# Nanobody design against the addiction module toxin RelE

The target is the addiction module toxin RelE from the Microgenomates group.

Target sequence: MYEIILSPLAVKRYKRIGTKEQPKADRKIESLSNNPFIGKALSGEYKGRFSLRAWPLRIIYTIDREAQTVTIITINYRGSVYKN

Starting nanobody, numbered sequentially like the target: QVQLVESGGGSVQAGGSLRLSCAASGQTDGIAYMGWFRQAPGKEREGVAALSTFKDKTYYADSVKGRFTVSLDNAKNTVYLQMNSLKPEDTALYYCAATRGFLPNPLSAEQYKYWGQGTQVTVSA

Predicted complex (target, then binder):
């Protein structure tokens, strides 16, 4: 199982999400400890990062397979959902 | 990286109260949990109370529920443990701890990375 670590930005952003969405974020973050590869690998300038949907949120993270850690980089409201 | 300094320990008679403080300094951004642990002579260290910094939730060992309250002053980067209705079995060295990990059990010491030096609490009958 992978250890989950919150970055400073993730801690800050988590406090900004609504209390209704926090349980959804928790469940999705917890699922990464069992299988961190369930998210979508990003490309281009974000290569090496992964994105996991937790509608209406998006969780950005990295994986260190050697250390068996997942680092949550940030949690944001999705732009298309937020605009709707 | 993160330094934790406890204070507020001392001696008190059973039924009394004490308030412990833990000041955090250094790179405190991203701390996800802060907690209080205790160790009595000849016993294993045990979790007492903890809080998350990111979802406003507190956690208590069954043995202290209703008697102890953990709280955080974000402006001072200081966590407190208010201990009321103290019992002789609360006698222990109390430690403050912090971690950046997302924890399934915030009262388990295993994933706490930063630790204070400890402050003694002695409760006499």
């Amino acid at each position: 199982m992978y250890e989950i670590i919150l970055s400073p930005l993730a801690v800050k952003r988590y406090k900004r999400i609504g209390t209704k969405e926090q349980p959804k974020a928790d469940r999705k973050i917890e699922s990464l400890s069992n299988n961190p590869f369930i998210g979508k690998a990003l490309s281009g300038e974000y290569k090496g990062r992964f994105s996991l949907r937790a509608w209406p949120l998006r969780i950005i993270y990295t994986i260190d397979r050697e250390a068996q850690t997942v680092t949550i980089i940030t949690i944001n409201y999705r732009g298309s959902v937020y605009k709707n | 990286q993160v330094q934790l300094v406890e204070s507020g320990g001392g001696s008190v008679q059973a039924g009394g109260s004490l308030r412990l403080s833990c000041a955090a300094s250094g790179q405190t951004d991203g701390i996800a949990y802060m907690g209080w642990f205790r160790q009595a002579p000849g016993k294993e260290r045990e979790g007492v109370a903890a809080l998350s910094t990111f979802k406003d939730k507190t956690y208590y060992a069954d043995s202290v529920k209703g008697r102890f309250t953990v709280s955080l002053d974000n402006a001072k980067n200081t966590v407190y443990l208010q201990m009321n209705s103290l019992k002789p079995e609360d006698t222990a060295l109390y430690y403050c701890a912090a971690t950046r990990g997302f924890l399934p059990n915030p009262l388990s010491a295993e994933q706490y990375k930063y630790w204070g030096q400890g402050t003694q609490v002695t409760v006499s009958a």

Every structure and binding effect described here is predicted by computation rather than measured.

## CDR3 along the target's strand and helix

Trial 1 introduces p.Pro104Lys into the starting nanobody, and the variant's affinity improves in silico. In the binder's CDR3, Pro104 has no stable contact with the target, whereas lysine rests against Glu30 on a target helix. A long, positively charged side chain plausibly suits this acidic neighbour, although no salt bridge appears. The variant becomes the current lead.

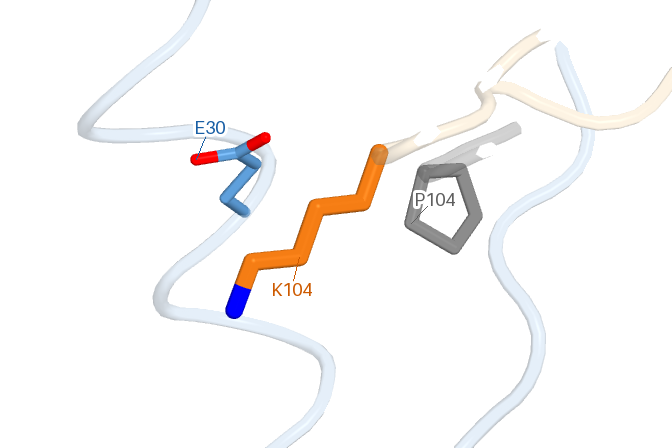
Close-up of p.Pro104Lys near target Glu30, with the old side chain in gray, the new one in orange and target residues in blue. Dashes in these pictures mark polar contacts in a single prediction; the description keeps to bonds found in a majority of the models.

Once p.Arg100Lys/p.Lys104Arg is in the sequence, in trial 2, affinity is expected to be lower. Binder residue 100 keeps its main-chain hydrogen bond with the backbone of target Leu6, but Arg104 only grazes Glu30. Both changes conserve charge, and this trial alone cannot separate their effects.

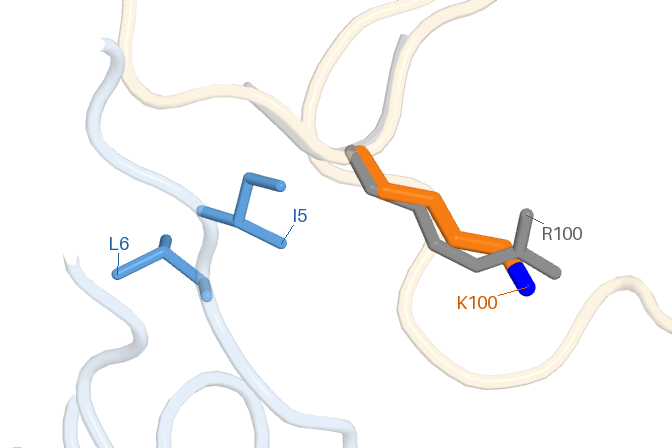
Close-up of p.Arg100Lys with target Ile5 and Leu6.

When p.Arg100Phe/p.Phe102Gly is introduced in trial 3, predicted binding is greatly weakened. The variant cannot be placed reliably on the target, so its contacts are unknown. In the current lead, Phe102 hydrogen-bonds backbone to backbone with target Ile4 and lies against Ile4, Leu6, Asp26, Ile29 and Glu30. Removing a ring that spans strand and helix is a likely cause, though position 100 changes too.

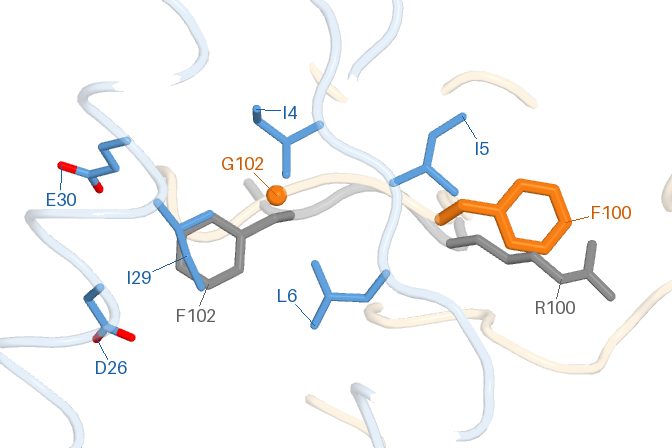
Close-up of p.Arg100Phe/p.Phe102Gly with target Ile4, Ile5, Leu6, Asp26, Ile29 and Glu30.

In trial 4, p.Arg100Lys alone is predicted to make a poorer binder than the current lead. The backbone hydrogen bond to target Leu6 persists, as does the positive charge, so the contacts leave the decline unexplained.

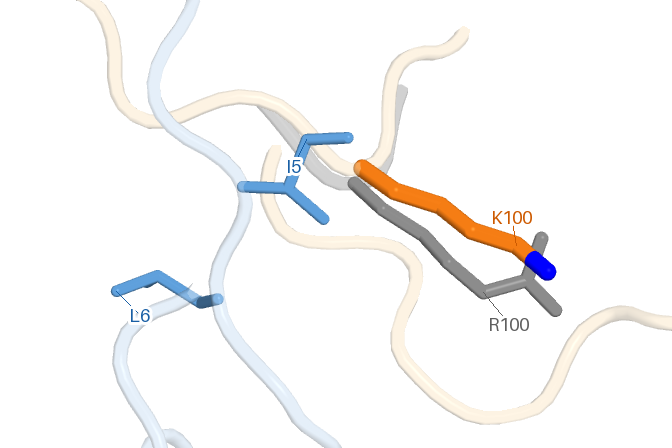
Close-up of p.Arg100Lys beside target Ile5 and Leu6.

The p.Arg100Thr variant of trial 5 also performs worse than the current lead in the calculations. Threonine is short, branched and uncharged, yet makes the same main-chain bond to target Leu6. Keeping that bond is evidently not enough to preserve predicted affinity.

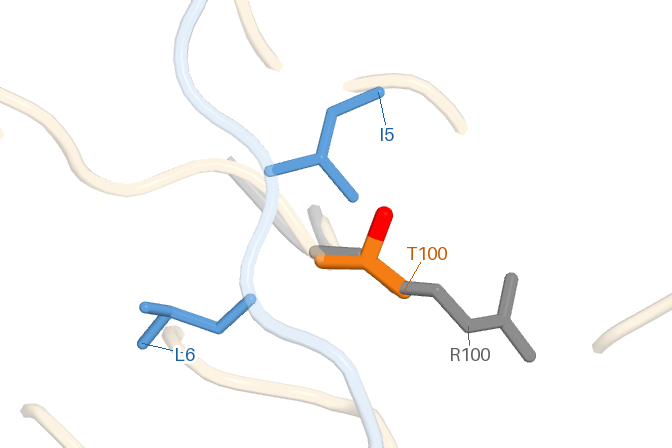
Close-up of p.Arg100Thr with target Ile5 and Leu6.

In trial 6, the computed affinity of p.Lys104Arg is on par with the current lead. Arginine merely brushes target Glu30, so close packing there seems dispensable, and the shared charge or the absence of proline may matter more. The result also points to position 100 as the source of the decline in trial 2. Lys104 stays.

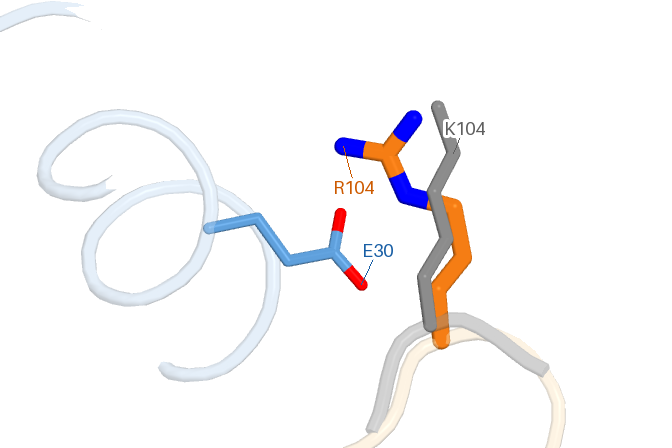
Close-up of p.Lys104Arg with target Glu30.

## The face of the target's strand

With p.Met34Leu/p.Gly101Leu in the sequence, in trial 7, predicted affinity is higher. Neither methionine nor leucine at binder position 34, in CDR1, makes lasting contact with the target. In CDR3, Gly101 only skims target Ile4 and Ile5, while Leu101 settles against Glu3 and Ile5. Covering this strand with a hydrophobic side chain is the more visible explanation, but neither change is tested alone. Both are carried into the current lead.

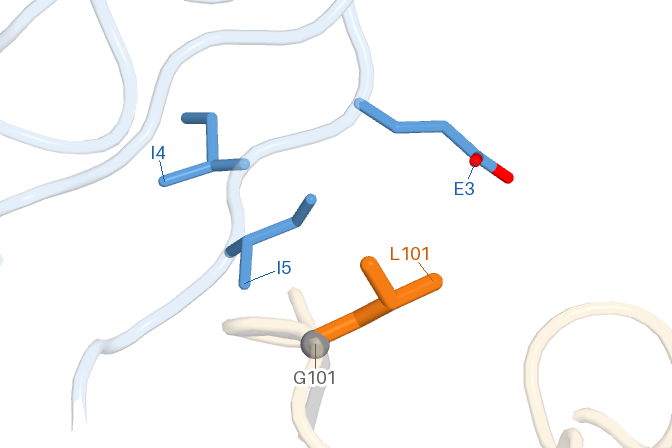
Close-up of p.Gly101Leu with target Glu3, Ile4 and Ile5.

When p.Arg100Lys is introduced into this updated lead in trial 8, modelled binding is essentially unchanged. The backbone bond to target Leu6 is again intact. The penalty seen in trial 4 may therefore depend on the surrounding sequence, perhaps on the neighbouring residue 101. Arg100 is retained.

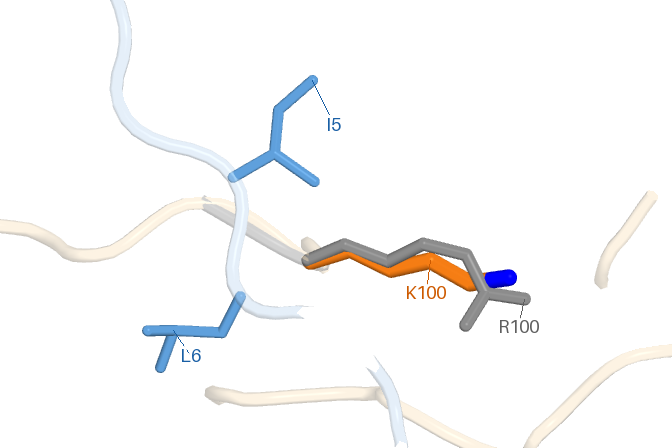
Close-up of p.Arg100Lys next to target Ile5 and Leu6.

## CDR1 and CDR3 around target Leu6

Trial 9 makes the change p.Gly30Pro, which is predicted to leave the nanobody a poorer binder. Gly30, in CDR1, lightly touches target Leu6, Pro8 and Val11, whereas proline presses against Pro8. Meanwhile binder Asp29 loses its contact with Pro8, Arg100 its bond to Leu6, and Leu101 its packing with Ile5. A rigid ring in place of flexible glycine may shift the loops enough to disturb the strand pairing.

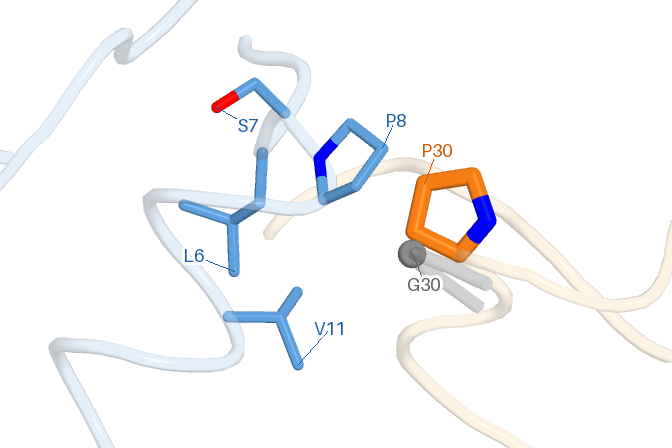
Close-up of p.Gly30Pro with target Leu6, Ser7, Pro8 and Val11.

Against the target, the p.Phe102Ala variant of trial 10 is computed to perform far worse than the current lead. Alanine preserves the backbone bond to target Ile4 and the contacts with Ile4 and Leu6, but cannot reach Asp26, Ile29 or Glu30. Binder Phe54 gains contact with target Lys15, and binder Lys104 forms a salt bridge with Glu30, without making up the loss. The ring's reach to the helix thus appears central.

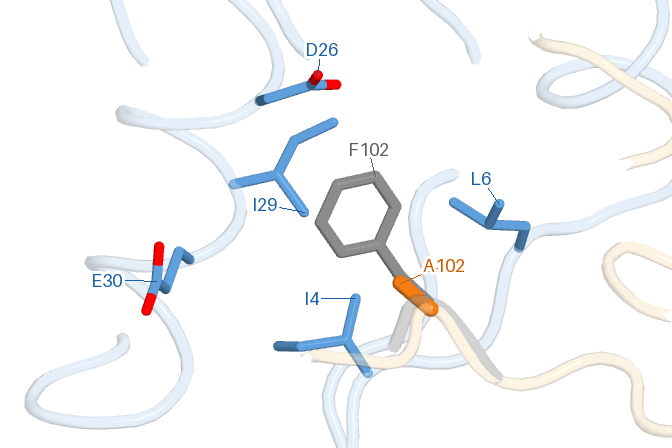
Close-up of p.Phe102Ala with target Ile4, Leu6, Asp26, Ile29 and Glu30.

In trial 11, the affinity of p.Ala32Gly/p.Arg100Leu declines in silico relative to the current lead. Binder Ala32, in CDR1, makes glancing contact with target Leu6, which glycine gives up, while Leu100 maintains the main-chain bond. A looser CDR1 or the different side chain at 100 could be responsible.

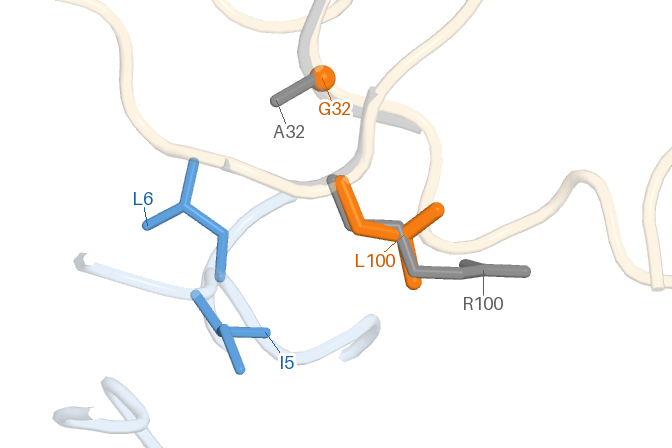
Close-up of p.Ala32Gly/p.Arg100Leu with target Ile5 and Leu6.

Once p.Gly30Asn/p.Phe102Leu is in place, in trial 12, affinity is expected to be much lower. Binder Asn30 hydrogen-bonds to the backbone of target Leu6 and meets Pro8, but Arg100 loses its own bond to Leu6, and Lys113 its salt bridge with target Glu3. Leu102, like alanine, holds on to Ile4 and Leu6 without reaching the helix. This suggests that hydrophobicity alone cannot replace the ring, although Asn30 may share the responsibility.

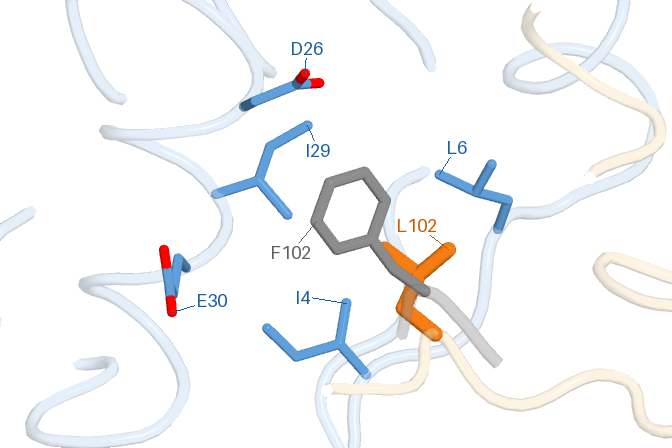
Close-up of p.Phe102Leu with target Ile4, Leu6, Asp26, Ile29 and Glu30.

## CDR2 and the target surface from Pro8 to Lys15

Introducing p.Thr53Ile in trial 13 leaves predicted binding essentially unchanged. Threonine and isoleucine at this CDR2 position both sit at the fringe of target Val11 and Lys15. The extra hydrophobic surface apparently finds little to cover, and the change is not kept.

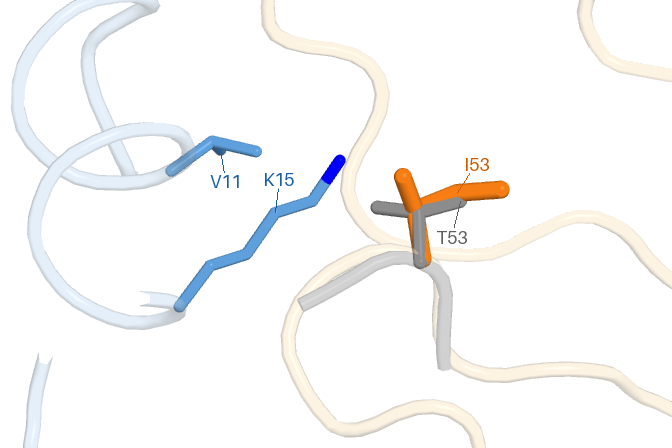
Close-up of p.Thr53Ile with target Val11 and Lys15.

Against the current lead, p.Asp29Asn/p.Thr53Ser in trial 14 is predicted to give a poorer binder. Binder Asn29 lies against target Pro8 as aspartate does, and Ser53 remains marginal to Val11 and Lys15. The variant sheds a negative charge and a methyl group, but the contacts do not reveal which matters.

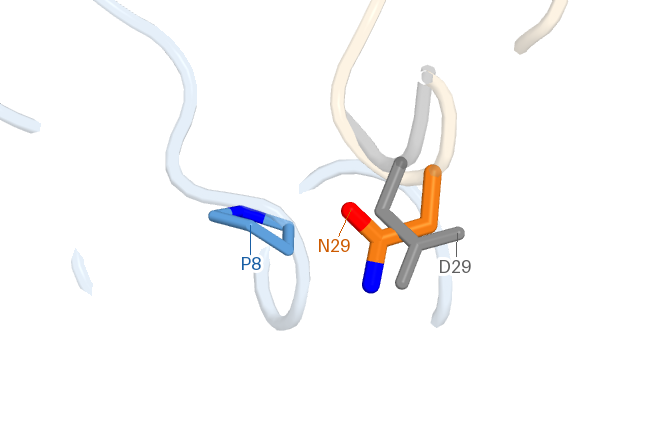
Close-up of p.Asp29Asn with target Pro8.

The p.Phe54Val variant of trial 15 performs far worse than the current lead in the model. Phe54, in CDR2, covers target Leu6, Val11 and Tyr14, while the smaller valine reaches only Val11 and Tyr14. Binder Thr53 gains a backbone hydrogen bond to target Lys15, but Arg100 loses its bond to Leu6 and Phe102 its contact with Glu30. The ring probably both fills this hydrophobic patch and holds the nanobody in register for CDR3.

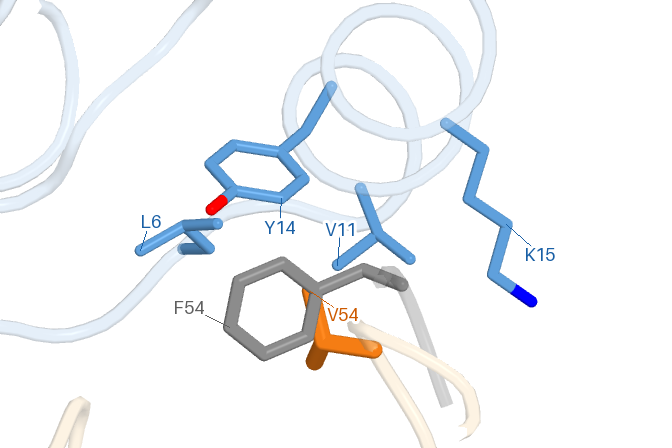
Close-up of p.Phe54Val with target Leu6, Val11, Tyr14 and Lys15.

## CDR3 and the strand from Glu3 to Leu6

In trial 16, the computed affinity of p.Arg100Tyr matches that of the current lead. Tyrosine keeps the backbone bond to target Leu6, so a positive charge at binder position 100 seems unnecessary in this background. Arg100 remains.

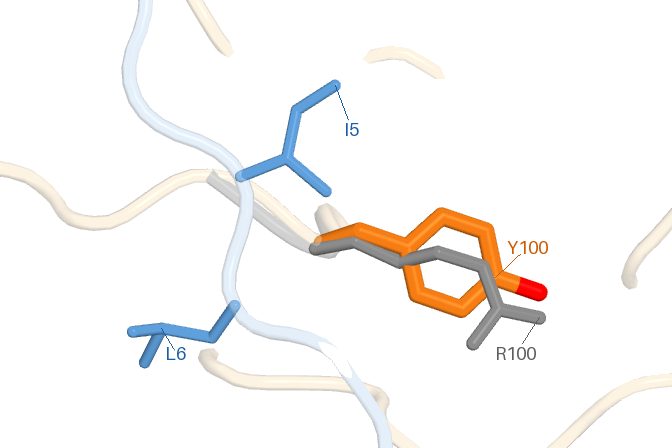
Close-up of p.Arg100Tyr with target Ile5 and Leu6.

With p.Gln111Lys in the sequence, in trial 17, affinity is predicted to be higher. Gln111, in CDR3, has no persistent target contact, whereas Lys111 forms a salt bridge with target Glu3, and binder Lys113 gives up its own. Since one bridge replaces another, the gain may reflect better geometry or more positive charge near the glutamate. The change is carried forward.

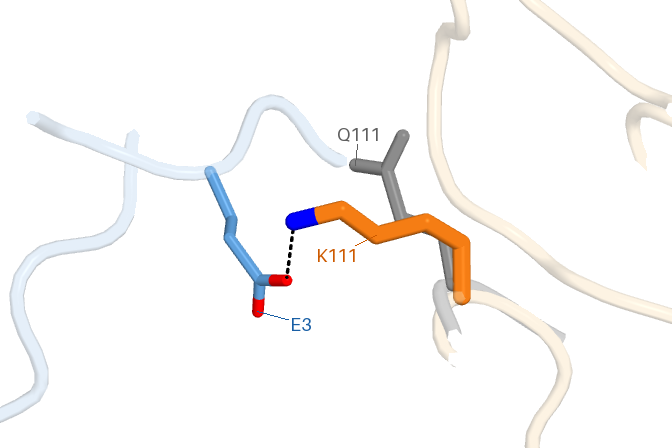
Close-up of p.Gln111Lys with target Glu3.

## What the target wants from a binder

The best design overall carries p.Met34Leu/p.Gly101Leu/p.Pro104Lys/p.Gln111Lys. It is predicted to bind far better than the starting nanobody, and its interface is modelled with confidence.

Final sequence: QVQLVESGGGSVQAGGSLRLSCAASGQTDGIAYLGWFRQAPGKEREGVAALSTFKDKTYYADSVKGRFTVSLDNAKNTVYLQMNSLKPEDTALYYCAATRLFLKNPLSAEKYKYWGQGTQVTVSA

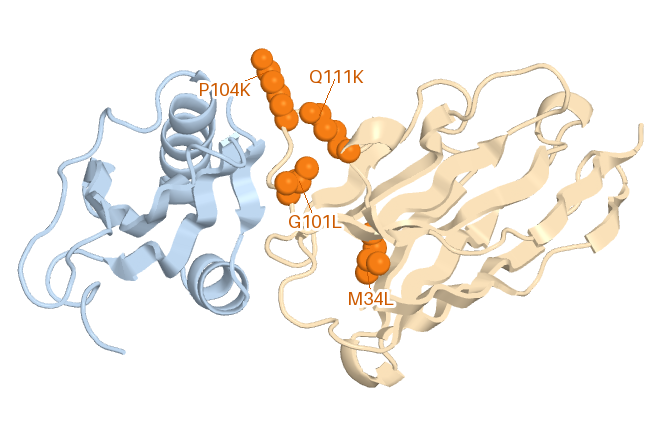
The whole final complex, with the target in pale blue, the binder in pale orange and side chains that differ from the start as orange spheres.

The predictions favor a binder built around two aromatic rings. Phe102 links target Ile4 and Leu6 to the helix bearing Asp26, Ile29 and Glu30, and Phe54 covers Leu6, Val11 and Tyr14. Binder residues 100 and 102 pair with the target's strand through their backbones, and leucine between them suits Glu3 and Ile5, though it is only tested alongside Leu34. At position 100, tyrosine and, in the later background, lysine match arginine, but no replacement surpasses it.

Around this core, the predictions favor positive side chains near the target's acidic residues: lysine at 111 for Glu3, and lysine or arginine at 104 near Glu30, although Lys104 is not among the final design's steady contacts. Binder Lys55, never varied, forms a salt bridge with target Asp26 and lies against Tyr14, while binder Asp29 rests on Pro8.

The changes to avoid, by these predictions, are above all smaller side chains at 54 or 102. Position 30 is best left as glycine, since both variants that replace it lose the backbone bond between binder Arg100 and target Leu6.